Client: What is the target, and where does the binder sit?

Consultant: It is a DUF465 domain-containing protein from Polyangiaceae, possibly just one domain of it. The binder, a nanobody, sits on a helical surface mixing hydrophobic and charged side chains. All structures and binding effects here come from computation rather than experiment.

Client: The target sequence is MKQQVLSPRAFASIDTQEKLTLAEARHRELDARLQELGRRTYMTPDEQVEVVDLKKRKLLAKDEITSLRRNLAS

The starting nanobody is QVQLQESGGGLVQSGGSLRLSCAASRNIRDIVIMGWYRQAPGNQRELVASITDALTIRYVDSVKGRFTISRDIAENTVYLQMNSLNPEDTAVYYCKGNKVTTRGVIDYWGKGTQVTVSS

Predicted complex (target, then binder):
Amino acid sequence: MKQQVLSPRAFASIDTQEKLTLAEARHRELDARLQELGRRTYMTPDEQVEVVDLKKRKLLAKDEITSLRRNLAS
Amino acid sequence: QVQLQESGGGLVQSGGSLRLSCAASRNIRDIVIMGWYRQAPGNQRELVASITDALTIRYVDSVKGRFTISRDIAENTVYLQMNSLNPEDTAVYYCKGNKVTTRGVIDYWGKGTQVTVSS
């Protein structure tokens, strides 16, 4: 079966670069919130749970950034 | 409620110019990427140009050298200067903004403004 590559490379590249920009911004927002909480003398139980969640989300955002950068370098 | 408001569309002869503007509502803060998309009848909406809050700019190849995107971060507004227009540029032009939170990305779209280029 002959099938031309029909995905618009320009659109895919732009979408991937947009995703990378947004992932980098999300990582910065997560990091900024973690730094704010880390400066506190006291954290509420809810804030302690938030810190654990933010660290997980920051790691996931970093993994996404790494993956997207590899895609753009190909 | 209107979150992004486009203006500046209209009818223009081939070779002409138009300048589109898109102002984000003051309720929408911390928009990271603003951009323009267009949709002609029977086609899917496609990216035209985007600009980040760090002023990093991207264009689709078909508009490079003819269109210029710019952004006023303090006014929460993005512009698209469209020069050397041809009939293939005829479409509804949509403004898009992406807000980033700790939980994800929120997309905002304008209602669109018609651009018609006659030969």

What holds them together?

Consultant: Numbering sequentially along each chain, the binder's CDR1 lies against target E18, T21, L22 and A25. CDR2 and framework L47 cover I14, Q17 and T21, while CDR3 stretches from L22 toward L54 and R57. Each candidate is compared with the parent sequence, the best design so far.

Client: What does V100H in CDR3 do?

Consultant: Predicted affinity falls. The valine packs against target A25 and R26, whereas histidine yields no reliable pose. A larger, polar ring may fit poorly there.

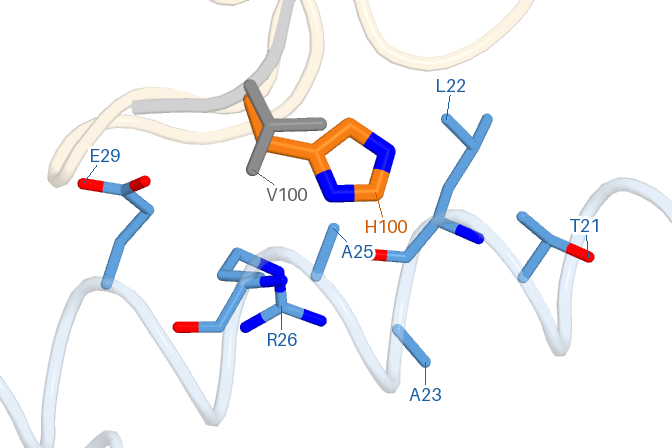
V100H overlaid on the parent pose near target A25 and R26, with the old side chain gray, the new orange and target residues blue. Throughout, dashed lines are the polar contacts of just the one model drawn; some don't hold up in repeat predictions, and the text doesn't count them.

Client: And V105T, also in CDR3?

Consultant: Predicted binding is unchanged, so valine stays. It rests on target L22, while threonine only grazes L22 and R26. Binder V100 picks up L22, perhaps compensating.

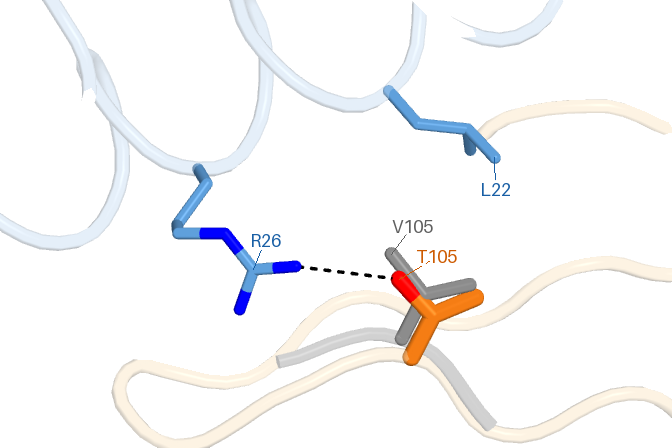
V105T beside target L22 and R26.

Client: What about V32T/V100K, in CDR1 and CDR3?

Consultant: This candidate is a poorer predicted binder, with no dependable pose. Both valines touch target A25, with V32 also on L22 and V100 on R26. Added polarity could spoil that packing, and lysine might repel R26.

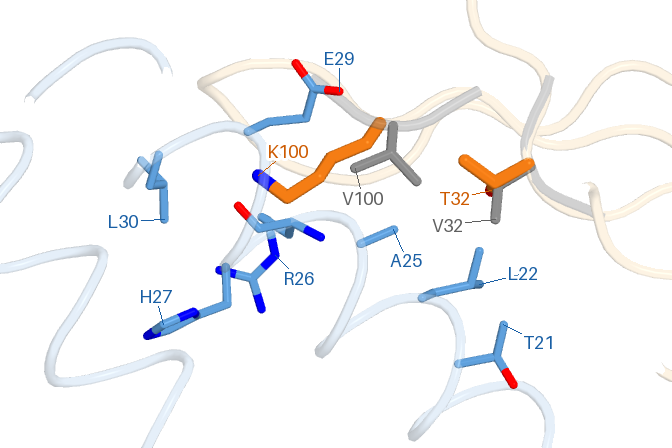
V32T/V100K overlaid on the parent pose near target L22, A25 and R26.

Client: How does I33L/T102F, in the same loops, fare?

Consultant: Predicted affinity rises sharply, making this the parent sequence. Leucine keeps target E18 and L22 but drops T21, and binder V105 leaves L22. At 102, phenylalanine retains target E29 and L30, trades L54 for R33, and hydrogen-bonds to R57 through its backbone. The ring plausibly suits leucine and the hydrocarbon stems of those charged residues, though neither swap is tested alone.

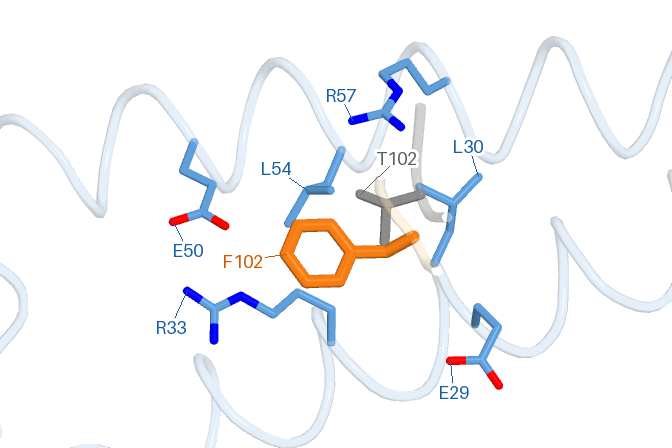
T102F among target E29, L30, R33, L54 and R57.

Client: What happens with V100Y/T101H in CDR3?

Consultant: Predicted binding is greatly reduced, and the pose becomes uncertain. In the parent, T101 only brushes target R26 and E29, while V100 packs on A25 and R26. Two rings may crowd this stretch.

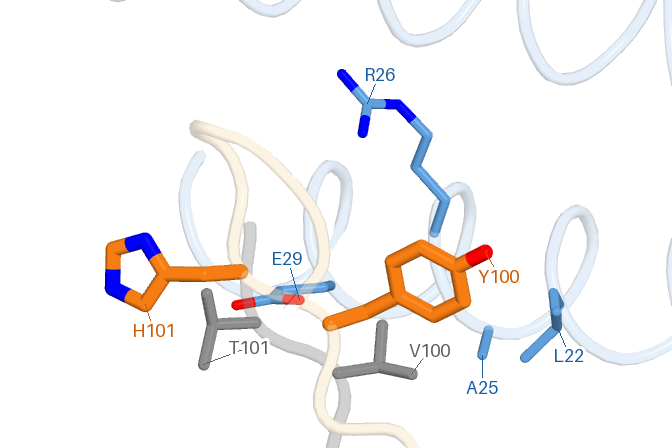
V100Y/T101H near target A25, R26 and E29.

Client: And V100R/F102V in that loop?

Consultant: The pair is predicted to impair binding severely, leaving no trustworthy pose. Arginine could repel target R26, and valine offers less surface than phenylalanine to E29, L30 and R33. Either may be responsible.

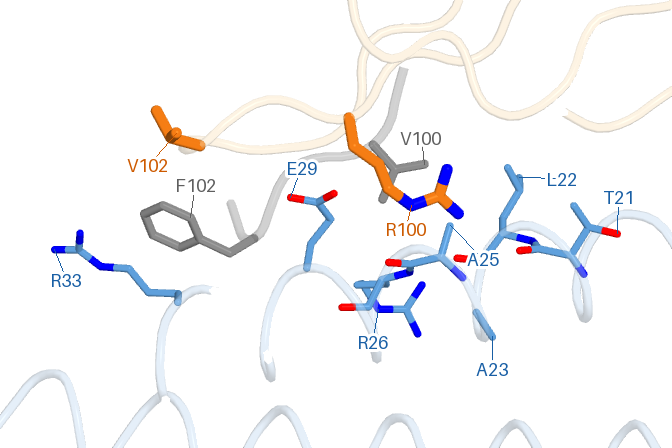
V100R/F102V overlaid on the parent pose near target R26, E29 and R33.

Client: What of L33I/N98Y, in CDR1 and CDR3?

Consultant: It is predicted to be tolerated, without displacing the parent sequence. Isoleucine regains target T21, and tyrosine adds I14 to asparagine's contact with L22. The pose shifts: binder R58 exchanges its hydrogen bond to Q17 for a salt bridge with D15, and V105 bonds backbone to backbone with target L6. Restoring isoleucine without a net loss hints that F102 drives the earlier gain.

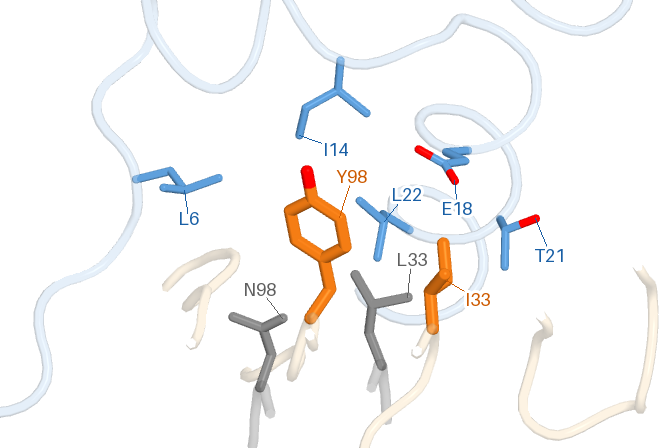
L33I/N98Y with target L6, I14, E18, T21 and L22.

Client: How about N98Q/F102L in CDR3?

Consultant: Predicted affinity falls steeply, with no convincing pose. Glutamine lengthens the side chain against target L22, while leucine replaces the ring on E29, L30 and R33. Hydrophobicity alone may be insufficient at 102, but the two effects cannot be separated.

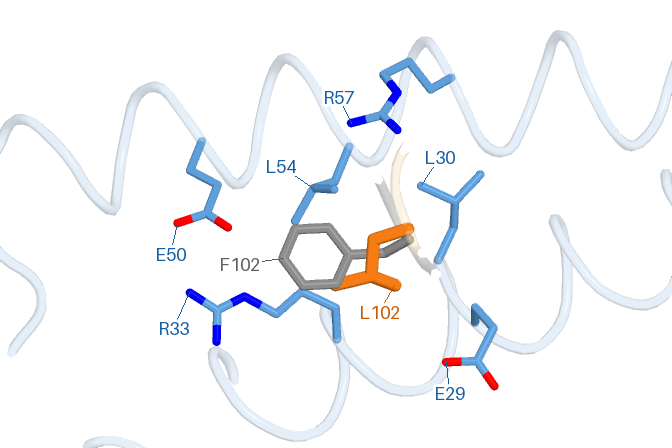
F102L overlaid on the parent pose near target E29, L30 and R33.

Client: And V32I/F102P, in CDR1 and CDR3?

Consultant: This is a much poorer predicted binder, again without a reliable pose. Isoleucine adds bulk where valine meets target A25. Proline removes the ring and constrains the backbone, possibly disturbing the hydrogen bond to R57.

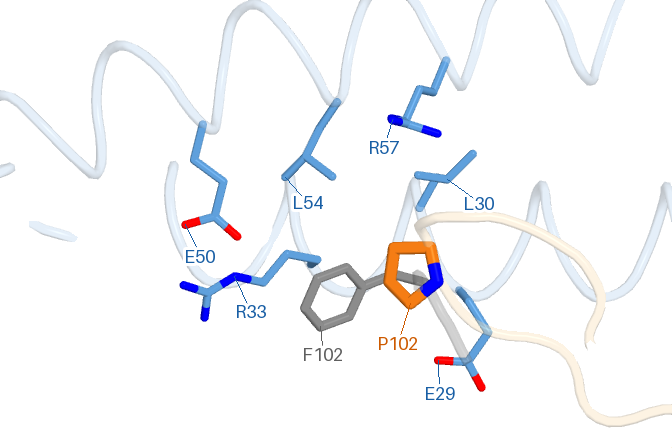
F102P near target E29, L30, R33 and R57.

Client: What does R58I/K96I do, in CDR2 and CDR3?

Consultant: It is predicted to be highly damaging, and no pose is well supported. R58 packs against target Q17 and hydrogen-bonds to it, a bond isoleucine's side chain cannot make. K96 has no consistent target contact but might support the loop.

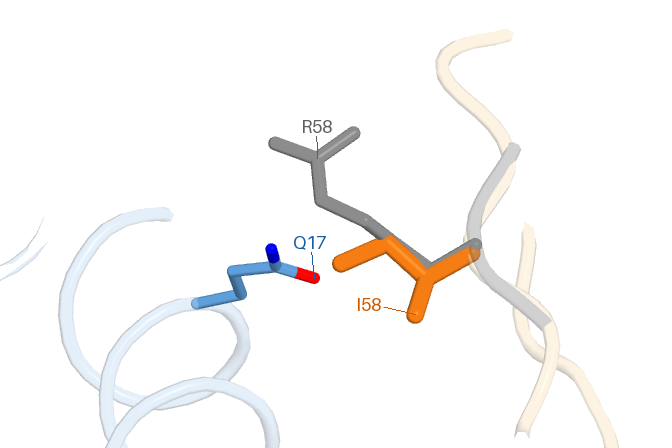
R58I overlaid on the parent pose beside target Q17.

Client: What about V100A in CDR3?

Consultant: Predicted binding is reduced. Alanine still touches target A25 and R26, and binder L47 and V105 gain E18 and L22, respectively. Alanine presumably fills the space less well; given the larger replacements, valine seems about the size that fits.

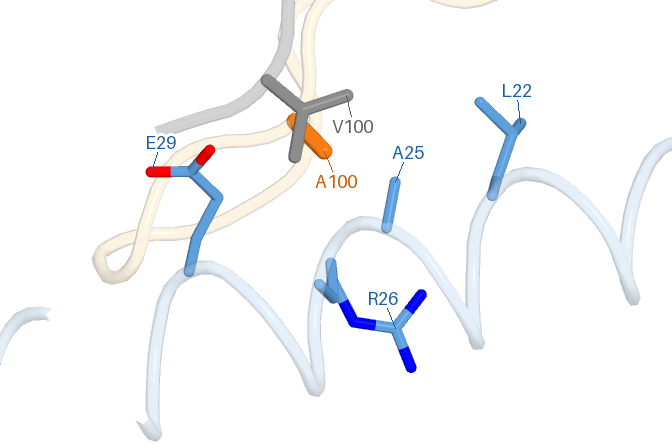
V100A beside target A25 and R26.

Client: And R103H, further along CDR3?

Consultant: The swap is predicted to impair binding. Arginine only skims target R57, and histidine skims R26 and R57. Less positive charge near arginines might seem helpful, so the contacts do not explain this result.

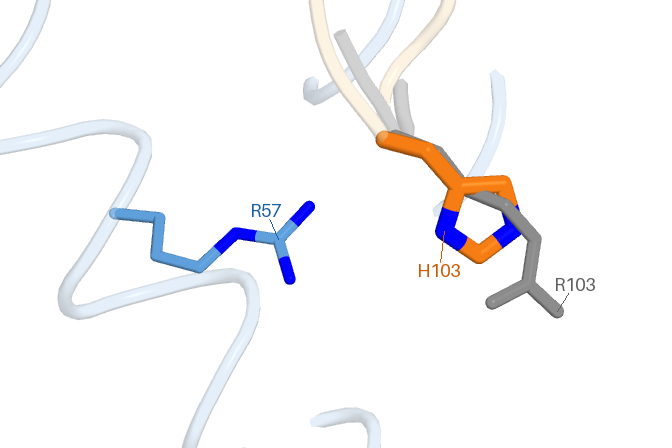
R103H near target R57.

Client: How does I57A in CDR2 fare?

Consultant: Predicted binding is improved, and this candidate becomes the parent sequence. Neither side chain steadily touches the target, but binder R58 and V60 gain packing on I14, and L47 on E18. The smaller residue may let its neighbors settle closer.

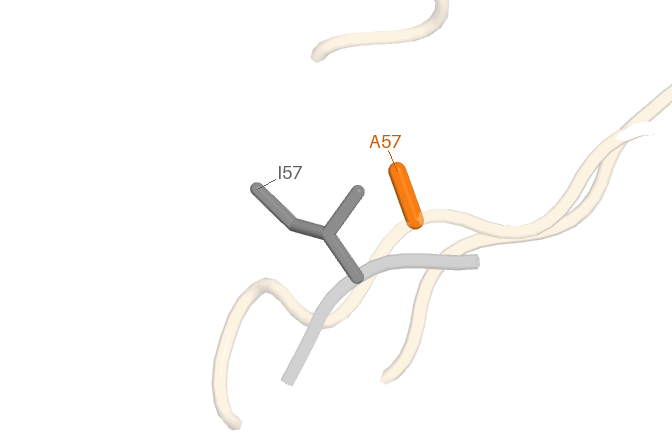
I57A, with no target residue close enough to be drawn.

Client: What about D53E in the same loop?

Consultant: Predicted affinity holds level, so aspartate stays. It has no steady contact, whereas the longer glutamate forms a salt bridge with target R28. The cost of shedding water may cancel the attraction.

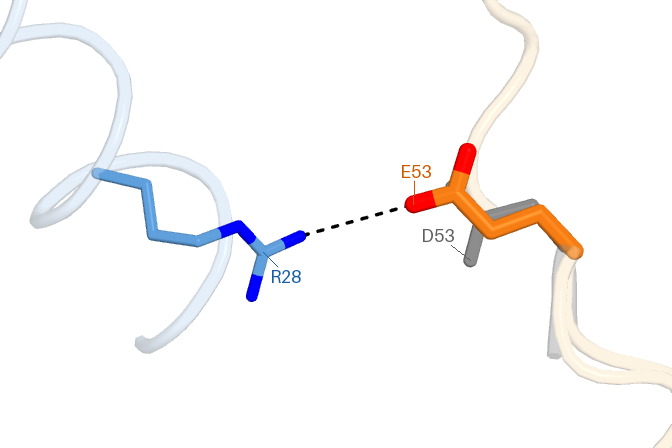
D53E with target R28.

Client: And S50Q/N98T, in CDR2 and CDR3?

Consultant: The pair is predicted to be advantageous and is carried forward. Glutamine preserves serine's hydrogen bond to target E18, while threonine touches L22 more lightly than asparagine. Packing is lost between binder L33 and target L22, L47 and E18, and V60 and I14. The contacts leave the gain unexplained, and neither swap can take sole credit.

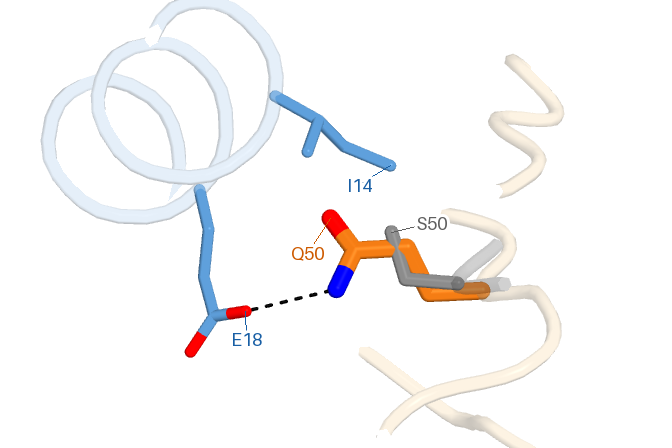
S50Q beside target I14 and E18.

Client: What happens with R58G/R103L, in CDR2 and CDR3?

Consultant: Predicted affinity falls. R58 packs on target I14 and Q17 and hydrogen-bonds to Q17 and T21, while glycine scarcely reaches I14. Binder Q50 switches from E18 to the backbone of I14, and L47 loses I14, though V32 and T52 gain T21. Position 103 stays marginal to R57, so losing R58 is the likelier cause.

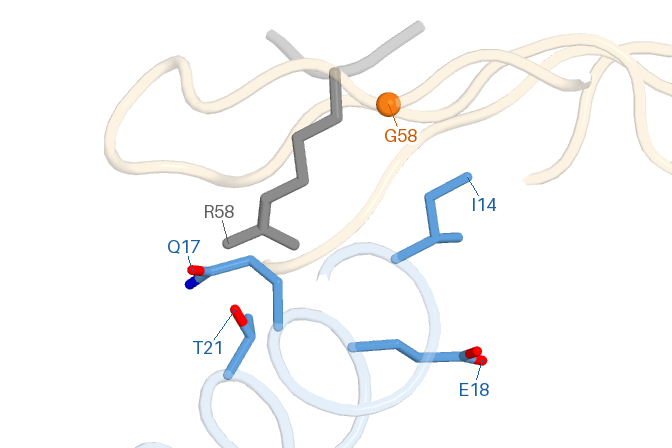
R58G near target I14, Q17, E18 and T21.

Client: Which design comes out best overall?

Consultant: The one carrying I33L/S50Q/I57A/N98T/T102F, a far better predicted binder than the start, with a confidently modelled interface.

Its sequence is QVQLQESGGGLVQSGGSLRLSCAASRNIRDIVLMGWYRQAPGNQRELVAQITDALTARYVDSVKGRFTISRDIAENTVYLQMNSLNPEDTAVYYCKGTKVTFRGVIDYWGKGTQVTVSS

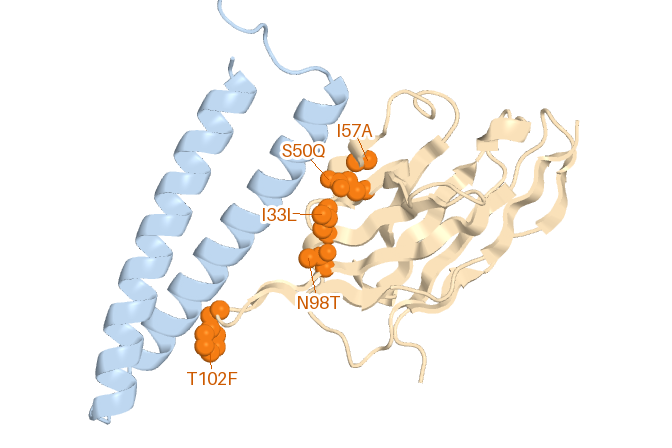
The final complex, target pale blue and binder pale orange, with side chains that differ from the start as orange spheres.

Client: So what does this target want from a binder?

Consultant: The predictions favor an aromatic ring at binder 102 against target E29, L30 and R33, and compact valines at 100 against A25 and R26 and at 32 against A25. They favor arginine at 58 for Q17 and T21, a hydrogen-bond donor at 50 for E18, and a small residue at 57. Leucines at 33 and 47 supply packing on E18 and I14.

They argue against bulky, positive or undersized side chains at 100, and against histidine at 103. Replacing F102 or R58 also looks costly, although that evidence comes from paired swaps. An extra salt bridge alone need not raise predicted affinity.